Mutations in an antibody Fv modelled against an acyl carrier protein

The target is an acyl carrier protein from uncultured Campylobacter sp.: MKVKVEDILELIKETGVLVDVNTLKSDKILSDQGIDSLDIANIFLNIQEKYDVVIPIEKTQELNSIDKILDYIN

The starting Fv, numbered sequentially along each chain, is: VH: QVQLQESGGDLVKPGGSLRLSCAASGFTGRSYSLNWVRQAPGKGLEWLSSISIRFGTTNYADSVKGRFTISRDNAKNSLYLQMNSLRAEDTAVYYCARRPFDSLYGADLDYWGQGTLVTVSS VL: QSALTQPPSASGSPGQSVTISCTGTSSFNIGDYGISWYQQHPGKAPKLMIYEFSKRPSGVPDRFSGSKSGNTASLTVSGLQAEDEADYFCSSYDEDRHIVFGGGTKLTVL

Predicted complex (target, then binder):
Amino acid sequence: MKVKVEDILELIKETGVLVDVNTLKSDKILSDQGIDSLDIANIFLNIQEKYDVVIPIEKTQELNSIDKILDYIN
Amino acid sequence: QVQLQESGGDLVKPGGSLRLSCAASGFTGRSYSLNWVRQAPGKGLEWLSSISIRFGTTNYADSVKGRFTISRDNAKNSLYLQMNSLRAEDTAVYYCARRPFDSLYGADLDYWGQGTLVTVSS
Amino acid sequence: QSALTQPPSASGSPGQSVTISCTGTSSFNIGDYGISWYQQHPGKAPKLMIYEFSKRPSGVPDRFSGSKSGNTASLTVSGLQAEDEADYFCSSYDEDRHIVFGGGTKLTVL
Repeated sequence: MKVKVEDILELIKETGVLVDVNTLKSDKILSDQGIDSLDIANIFLNIQEKYDVVIPIEKTQELNSIDKILDYIN
Repeated sequence: QVQLQESGGDLVKPGGSLRLSCAASGFTGRSYSLNWVRQAPGKGLEWLSSISIRFGTTNYADSVKGRFTISRDNAKNSLYLQMNSLRAEDTAVYYCARRPFDSLYGADLDYWGQGTLVTVSS
Repeated sequence: QSALTQPPSASGSPGQSVTISCTGTSSFNIGDYGISWYQQHPGKAPKLMIYEFSKRPSGVPDRFSGSKSGNTASLTVSGLQAEDEADYFCSSYDEDRHIVFGGGTKLTVL
């Protein structure tokens, strides 16, 4: 399964973040781009459901950009 | 008040087909997946398949891939397992179980139905 | 053959403690996905007792506890009671995102 940056952007948009997802850079830290900790938790829960993956809680701090998330789930 | 109830278990001949149902009710909060798990008489648990309620994402154990199809009808709050090309080793109690997505840590089948018996015999 | 290995049986006397192990095989790292434990009485569905190695769902008594050391998770049942006699299964995920179960341990209370 090959998940792309665009797939994660759409999922972030579906989570209901206030940030315009079109401004997000895939290599930058999500929290530096206006995505708060509650939104990040909801994004991870949605990733786990949509892609049927398990993301250990200790990994969530490491997976702090779209590119890092993609490297983990691909 | 969360309830899962399986139905449709029966006696079938090898090579036959059977459709199991699981009715789900009382779930609140975030989302979840529904899972089929079976247990042959006197044996352990074997996970078979899952489907996400929101996204429809499916997964299958290798042992049933290509023979079994999981599906859902969200309007009826129902989960189905279509079982084709049944074999004697498919004889088991079949359970429906929920995995919630309200924890970032895995593998919690937190609610189970009572099970329905499928017997595959000549 | 399961990626999770459990002893087939365990026993203890009322009031004592028993520990049931669940070890990942050489190619299976239990730290990647966590371990859950299920209790199953005869003729009944499994019941979730422990998730994420050591967390208890609401309604599970604190005499059931879980831990991890290296590639082995443990379920400890203290203050054994007759109703604890049941089958116990550990579970995790494999790298294909399939749920895997250990073979089960039959706990007898003598």

All structures and binding effects here are computed rather than measured, and may be mistaken.

The first candidate, heavy-chain R30→D/S52→N/Y105→N, ranks worse than the starting design. In CDR-H1, R30 lies against target L45 and hydrogen-bonds to target N46, whereas D30 only grazes target E49. In CDR-H2, N52 stays against E49 but lacks the serine's hydrogen bond. These losses may outweigh the closer contact of N105, in CDR-H3, with target I57.

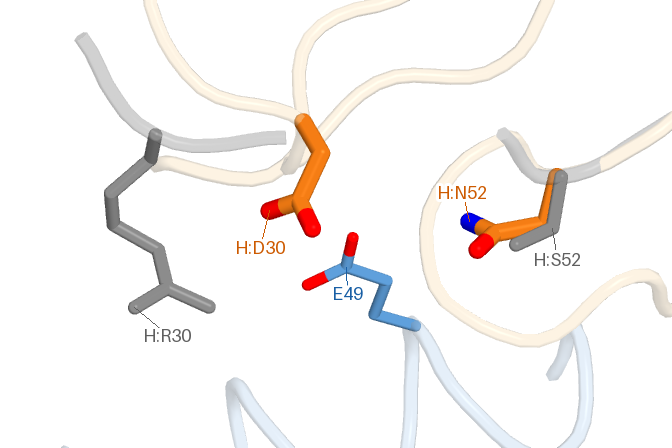
Heavy-chain R30→D/S52→N near target E49, with the old binder laid onto the new pose; in all close-ups, old side chains are gray, new ones orange and target residues blue. These views use one predicted model apiece and draw its polar contacts as dashes; only those that persist from model to model count as bonds in the text.

Heavy-chain R30→V/S31→K/D102→F leaves the ranking about level, and the starting design remains the running best. None of the new side chains holds a steady contact, and the CDR-H1 hydrogen bonds to target N46 and E49 disappear. The pose shifts, however, and new contacts may compensate, including a salt bridge from heavy-chain R54 to target E14.

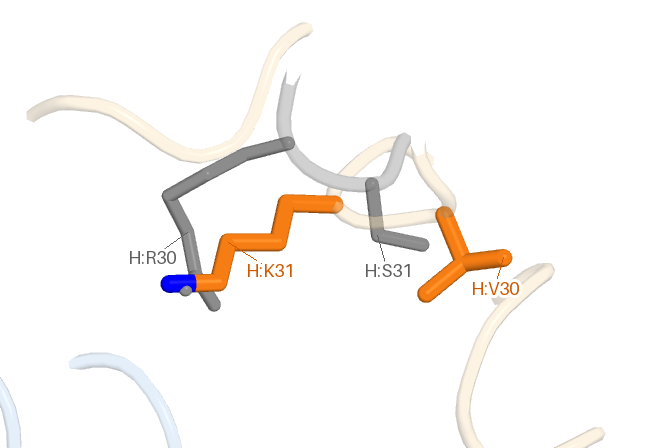
Heavy-chain R30→V/S31→K, with the old binder laid onto the new pose and no target residue close enough to draw.

Heavy-chain I53→R/F55→S, both in CDR-H2, is predicted to weaken binding greatly. I53 only skims the target, but the F55 ring rests on target L11, E49 and K50, a surface serine is too small to cover. The candidate cannot be placed reliably on the target, so this explanation is an inference from the old contacts.

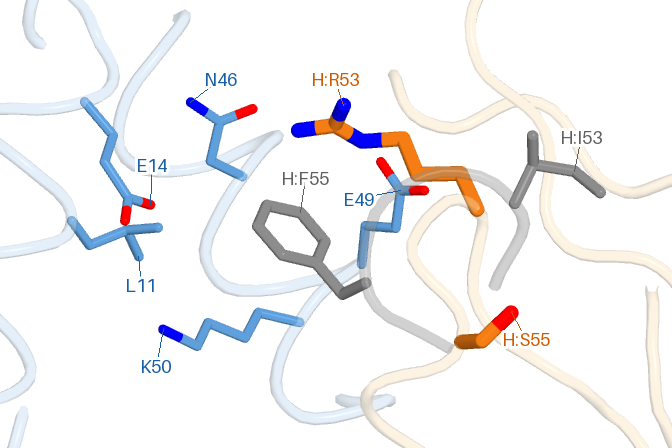
Heavy-chain I53→R/F55→S laid onto the earlier pose, with target L11, E14, N46, E49 and K50.

Heavy-chain F55→L/F101→L/L104→N ranks far worse and yields no dependable pose. Besides losing the F55 ring, it removes two hydrophobic CDR-H3 contacts: the F101 ring against target Q48 and E49, and L104 against target F44. Smaller or more polar side chains probably cover this helix less well.

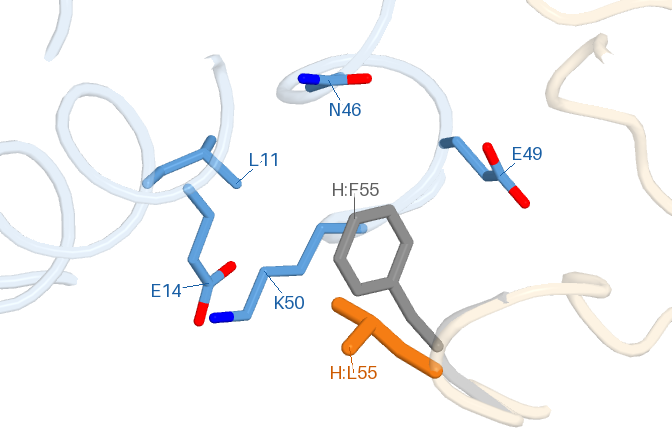
Heavy-chain F55→L laid onto the earlier pose, with target L11, E14, N46, E49 and K50.

Heavy-chain R54→E/F55→P is expected to hurt badly, and its binding geometry is uncertain. R54 hydrogen-bonds to target N46 and, through its backbone, to target E49. Glutamate would bring negative charge to an acidic area, while proline removes the ring and constrains the loop.

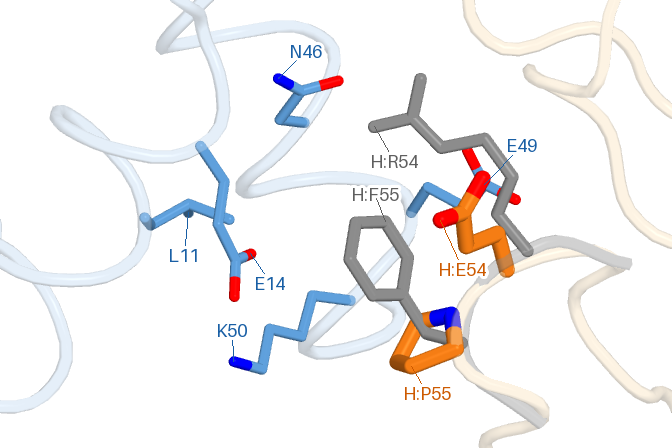
Heavy-chain R54→E/F55→P laid onto the earlier pose, with target L11, E14, N46, E49 and K50.

Light-chain I35→V/H98→Q ranks far better and becomes the running best. Neither position, in CDR-L1 and CDR-L3 respectively, contacts the target steadily before or after. Elsewhere, heavy-chain R30 gains a hydrogen bond to the target N42 backbone and the heavy-chain I53 backbone gains one to target E49, while heavy-chain F55 leaves target L11. An indirect effect on the loops is possible, but the contacts do not explain so large a gain.

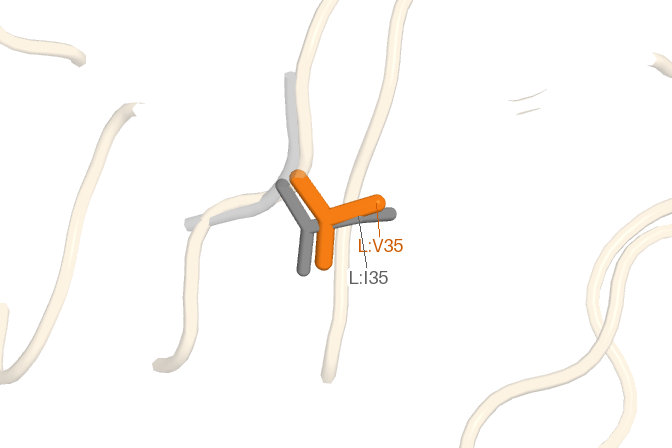
Light-chain I35→V, with no target residue close enough to draw.

On this new background, heavy-chain S52→N/D102→V with light-chain E95→D is predicted to weaken binding sharply. Of the original residues, only S52 makes a firm contact, hydrogen-bonding to target E49; D102 brushes target L45, and E95 has no steady partner. With no trustworthy pose, the cause remains unclear.

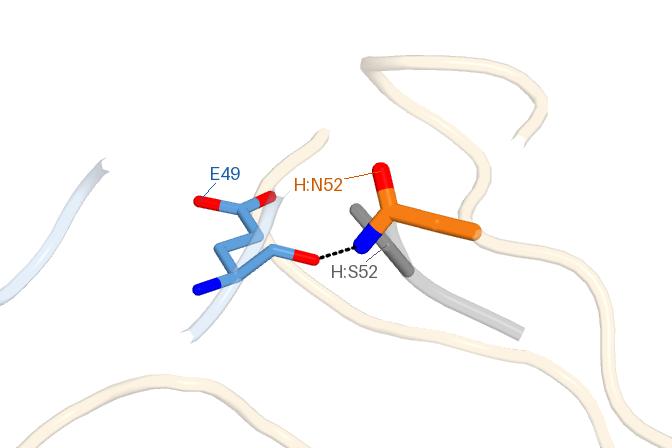
Heavy-chain S52→N beside target E49.

Heavy-chain R30→D/S52→N/D102→V is expected to help, and it joins the light-chain pair in the running best. D30 gives up the arginine's contacts with target N42, L45 and N46, N52 keeps a hydrogen bond to target E49, and V102 only brushes L45. The pose shifts: E49 loses bonds to heavy-chain S31, I53 and R54 but gains a salt bridge from heavy-chain R99, and heavy-chain F101 settles on L45. This rearrangement may account for the gain. Each of these mutations has already appeared in a candidate that ranks worse, so their value seems to depend on context.

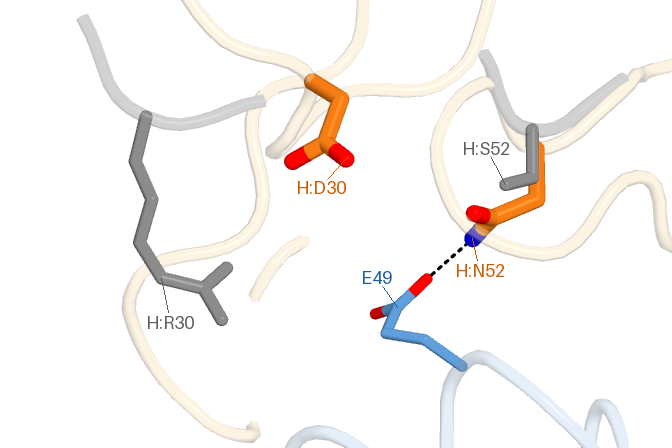
Heavy-chain R30→D/S52→N near target E49, with the old binder laid onto the new pose.

Heavy-chain N52→I with light-chain D94→E ranks far below the new running best and has no reliable placement. Isoleucine cannot supply the side-chain hydrogen bond that N52 makes to target E49. That is the likelier cause, since D94, in CDR-L3, only skims target V54.

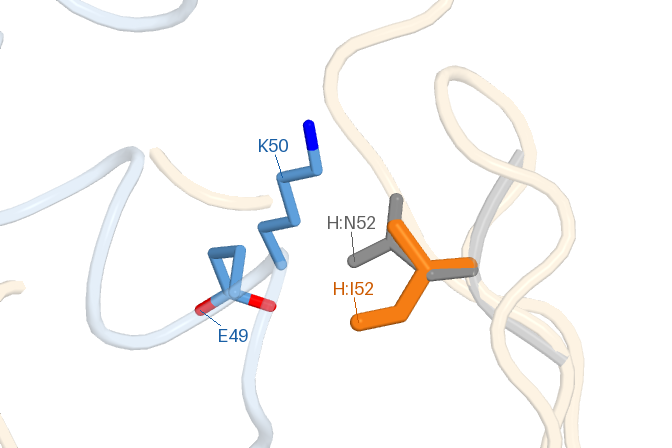
Heavy-chain N52→I laid onto the earlier pose, with target E49 and K50.

A large drop in binding is predicted for heavy-chain R54→H with light-chain D94→A. The shorter histidine loses the hydrogen bond to target N46 and merely grazes target E14, and heavy-chain N59 loses its bond to target D52. A94 remains marginal to target V54, so the lost polar contacts are the more plausible explanation.

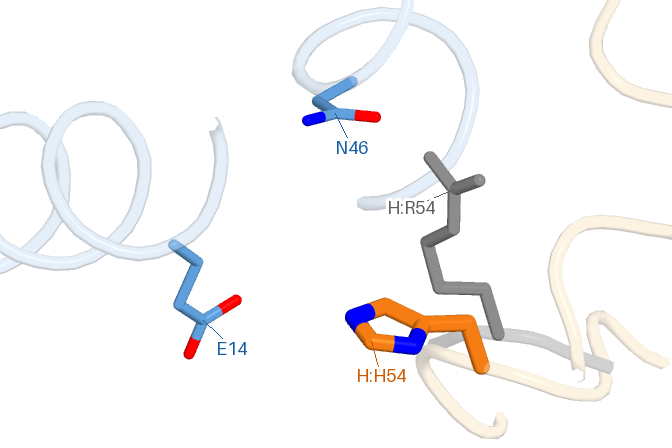
Heavy-chain R54→H near target E14 and N46.

Heavy-chain D30→R/T57→R/L104→R ranks far worse, leaving the pose undetermined. D30 has no steady contact to lose. T57, however, hydrogen-bonds to the target K50 backbone and lies against K50 and D52, while L104 nestles among target F44, L45, Q48 and I57. A long, charged arginine probably fits poorly beside that lysine or in the largely hydrophobic patch.

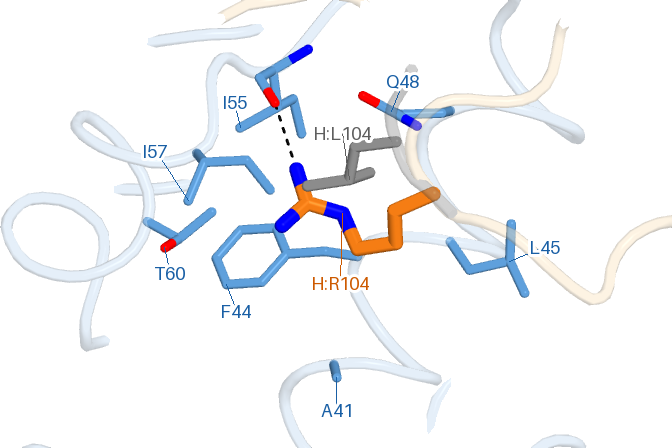
Heavy-chain L104→R among target A41, F44, L45, Q48, I55, I57 and T60.

Heavy-chain F101→Y with light-chain R97→G is expected to hurt. Tyrosine stays on target E49 but leaves L45. In CDR-L3, R97 forms salt bridges with target E49 and D52, hydrogen-bonds to the Q48 backbone and lies along V53 and V54; glycine keeps only a faint contact with D52. The heavy-chain R99 salt bridge also goes, although new ones from heavy-chain R54 to target E14 and E49 may soften the loss.

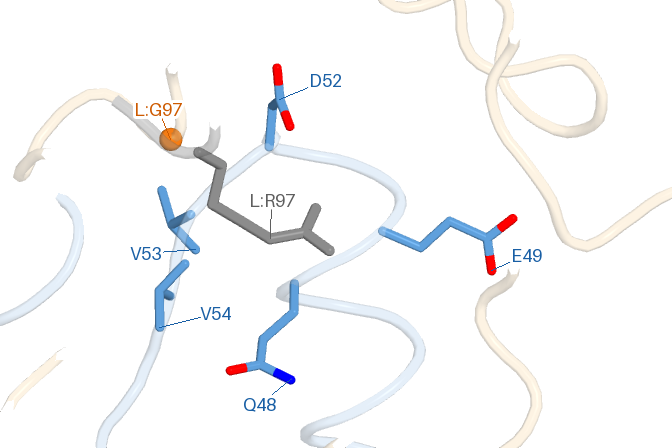
Light-chain R97→G with target Q48, E49, D52, V53 and V54.

Heavy-chain F55→V/R99→L/L104→I ranks far worse, with no credible model of the complex. Valine removes the ring lying on target N46, E49 and K50, and leucine cannot replace the R99 salt bridge to E49. Isoleucine keeps position 104 hydrophobic, though its branching may suit the target F44 patch less well. Any of these could contribute.

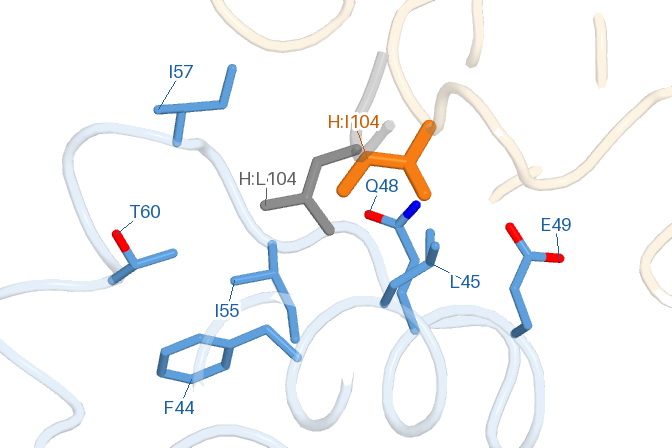
Heavy-chain L104→I laid onto the earlier pose, with target F44, L45, Q48, E49, I55, I57 and T60.

Heavy-chain R54→Y/T58→H/F101→R is predicted to weaken binding severely, and no pose is well supported. T58 is peripheral to target D52, so the likelier costs are the R54 hydrogen bond to target N46 and the F101 ring on target L45 and E49. Arginine could complement E49 but is a poor partner for L45.

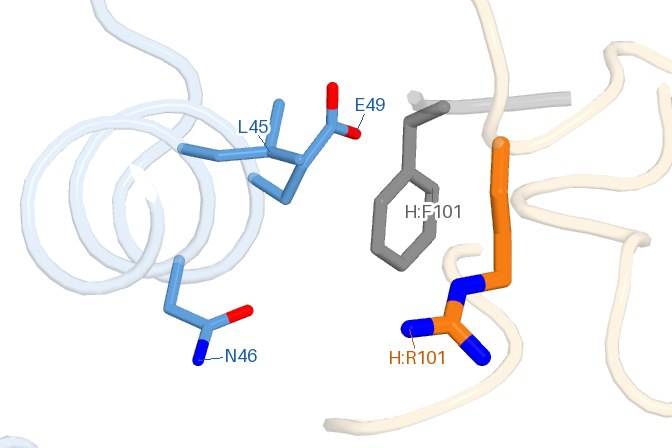
Heavy-chain F101→R laid onto the earlier pose, with target L45, N46 and E49.

Heavy-chain F55→L/S103→A ranks far worse. Leucine keeps contact with target N46 but loses E49 and K50, while position 103 stays marginal to target L45. The pose shifts, moving heavy-chain R54 from N46 to target T15 and detaching heavy-chain T57 from K50. This suggests that the ring helps seat CDR-H2 and that hydrophobicity alone is insufficient.

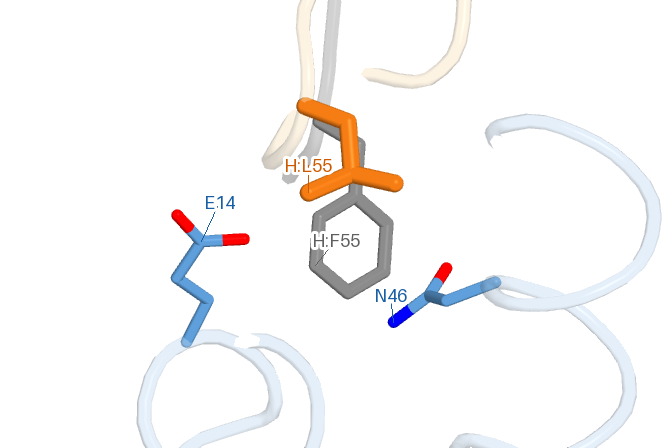
Heavy-chain F55→L near target E14 and N46, with the old binder laid onto the new pose.

Heavy-chain N59→G/F101→Y is expected to hurt considerably and cannot be positioned with confidence. Glycine removes the N59 hydrogen bond to target D52 and may loosen the backbone, while tyrosine adds a hydroxyl near target L45 and E49. Both candidates carrying Y101 rank worse, but neither isolates it.

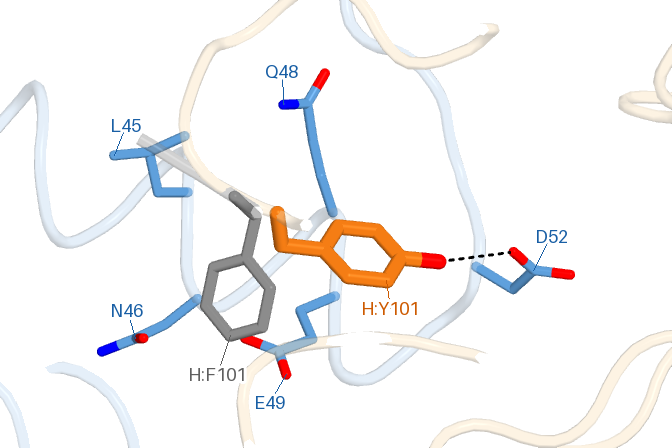
Heavy-chain F101→Y with target L45, N46, Q48, E49 and D52.

For heavy-chain F55→I/Y105→P, predicted binding is much weaker and the pose is unresolved. The candidate removes the aromatic rings resting on target N46, E49 and K50 and on target I57. Proline may also distort CDR-H3 beside L104.

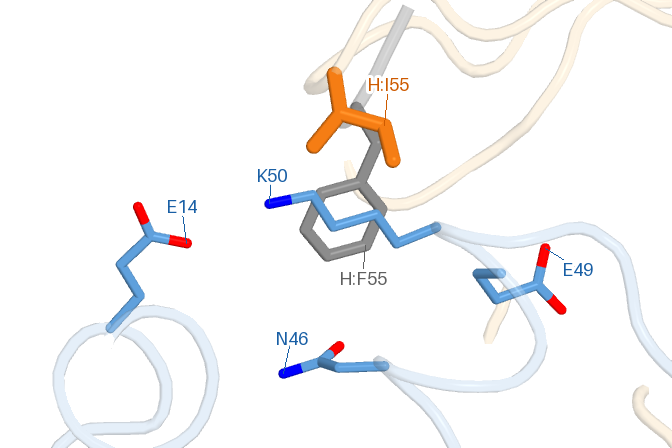
Heavy-chain F55→I laid onto the earlier pose, with target E14, N46, E49 and K50.

Heavy-chain S103→P/L104→F ranks far worse. Proline makes closer contact than serine, reaching target A41 and L45. F104 keeps target F44 and I57 and adds A41 and T60, but loses L45, Q48 and the backbone hydrogen bond to Q48. As the pose shifts, heavy-chain R99 loses its salt bridge and heavy-chain F101 leaves L45, suggesting that the bulkier, stiffer loop displaces useful contacts.

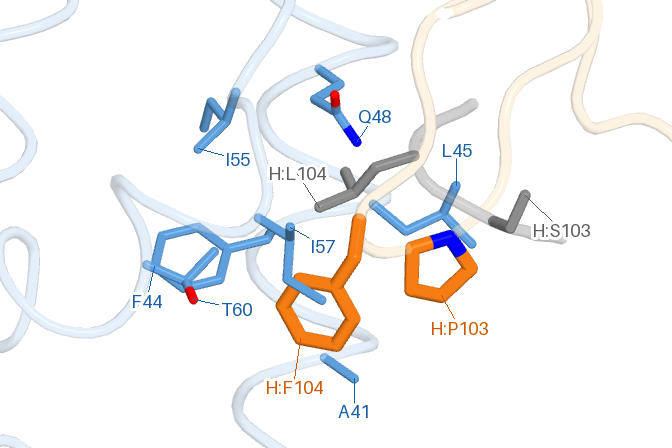
Heavy-chain S103→P/L104→F with target A41, F44, L45, Q48, I55, I57 and T60.

The best design overall combines heavy-chain R30→D/S52→N/D102→V with light-chain I35→V/H98→Q. It ranks far better than the start and has a confidently modelled interface: VH: QVQLQESGGDLVKPGGSLRLSCAASGFTGDSYSLNWVRQAPGKGLEWLSSINIRFGTTNYADSVKGRFTISRDNAKNSLYLQMNSLRAEDTAVYYCARRPFVSLYGADLDYWGQGTLVTVSS VL: QSALTQPPSASGSPGQSVTISCTGTSSFNIGDYGVSWYQQHPGKAPKLMIYEFSKRPSGVPDRFSGSKSGNTASLTVSGLQAEDEADYFCSSYDEDRQIVFGGGTKLTVL

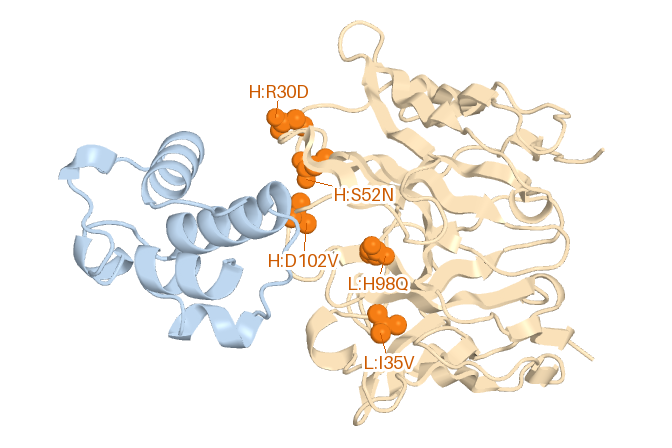
The final complex, with the target pale blue, the binder pale orange and side chains that differ from the start shown as orange spheres.

The predictions favor a binder that covers the target helix from F44 to K50 and the loop that follows. On the hydrophobic side, they favor leucine at heavy-chain 104 against target F44, L45 and I57, supported by heavy-chain F101 on L45 and Y105 on I57. Heavy-chain 55 appears to need its aromatic ring across target N46, E49 and K50, since every candidate replacing it ranks far worse. Target E49 and D52 are best met by positive charge from heavy-chain R99 and light-chain R97 and by hydrogen-bond donors at heavy-chain 52 and 59. Heavy-chain R54 and T57 add bonds to target N46 and the K50 backbone, and light-chain Y33 covers target V54.

The predictions disfavor removing these polar partners, putting charge or extra bulk at heavy-chain 104, and introducing proline into the contacting loops, although mutations always come in groups, so individual effects remain inferred. Light-chain D32 still lies close to the like-charged target E58, an untested liability. Positions with little direct contact also deserve attention, as the largest predicted gain comes from a pair with no steady contact with the target.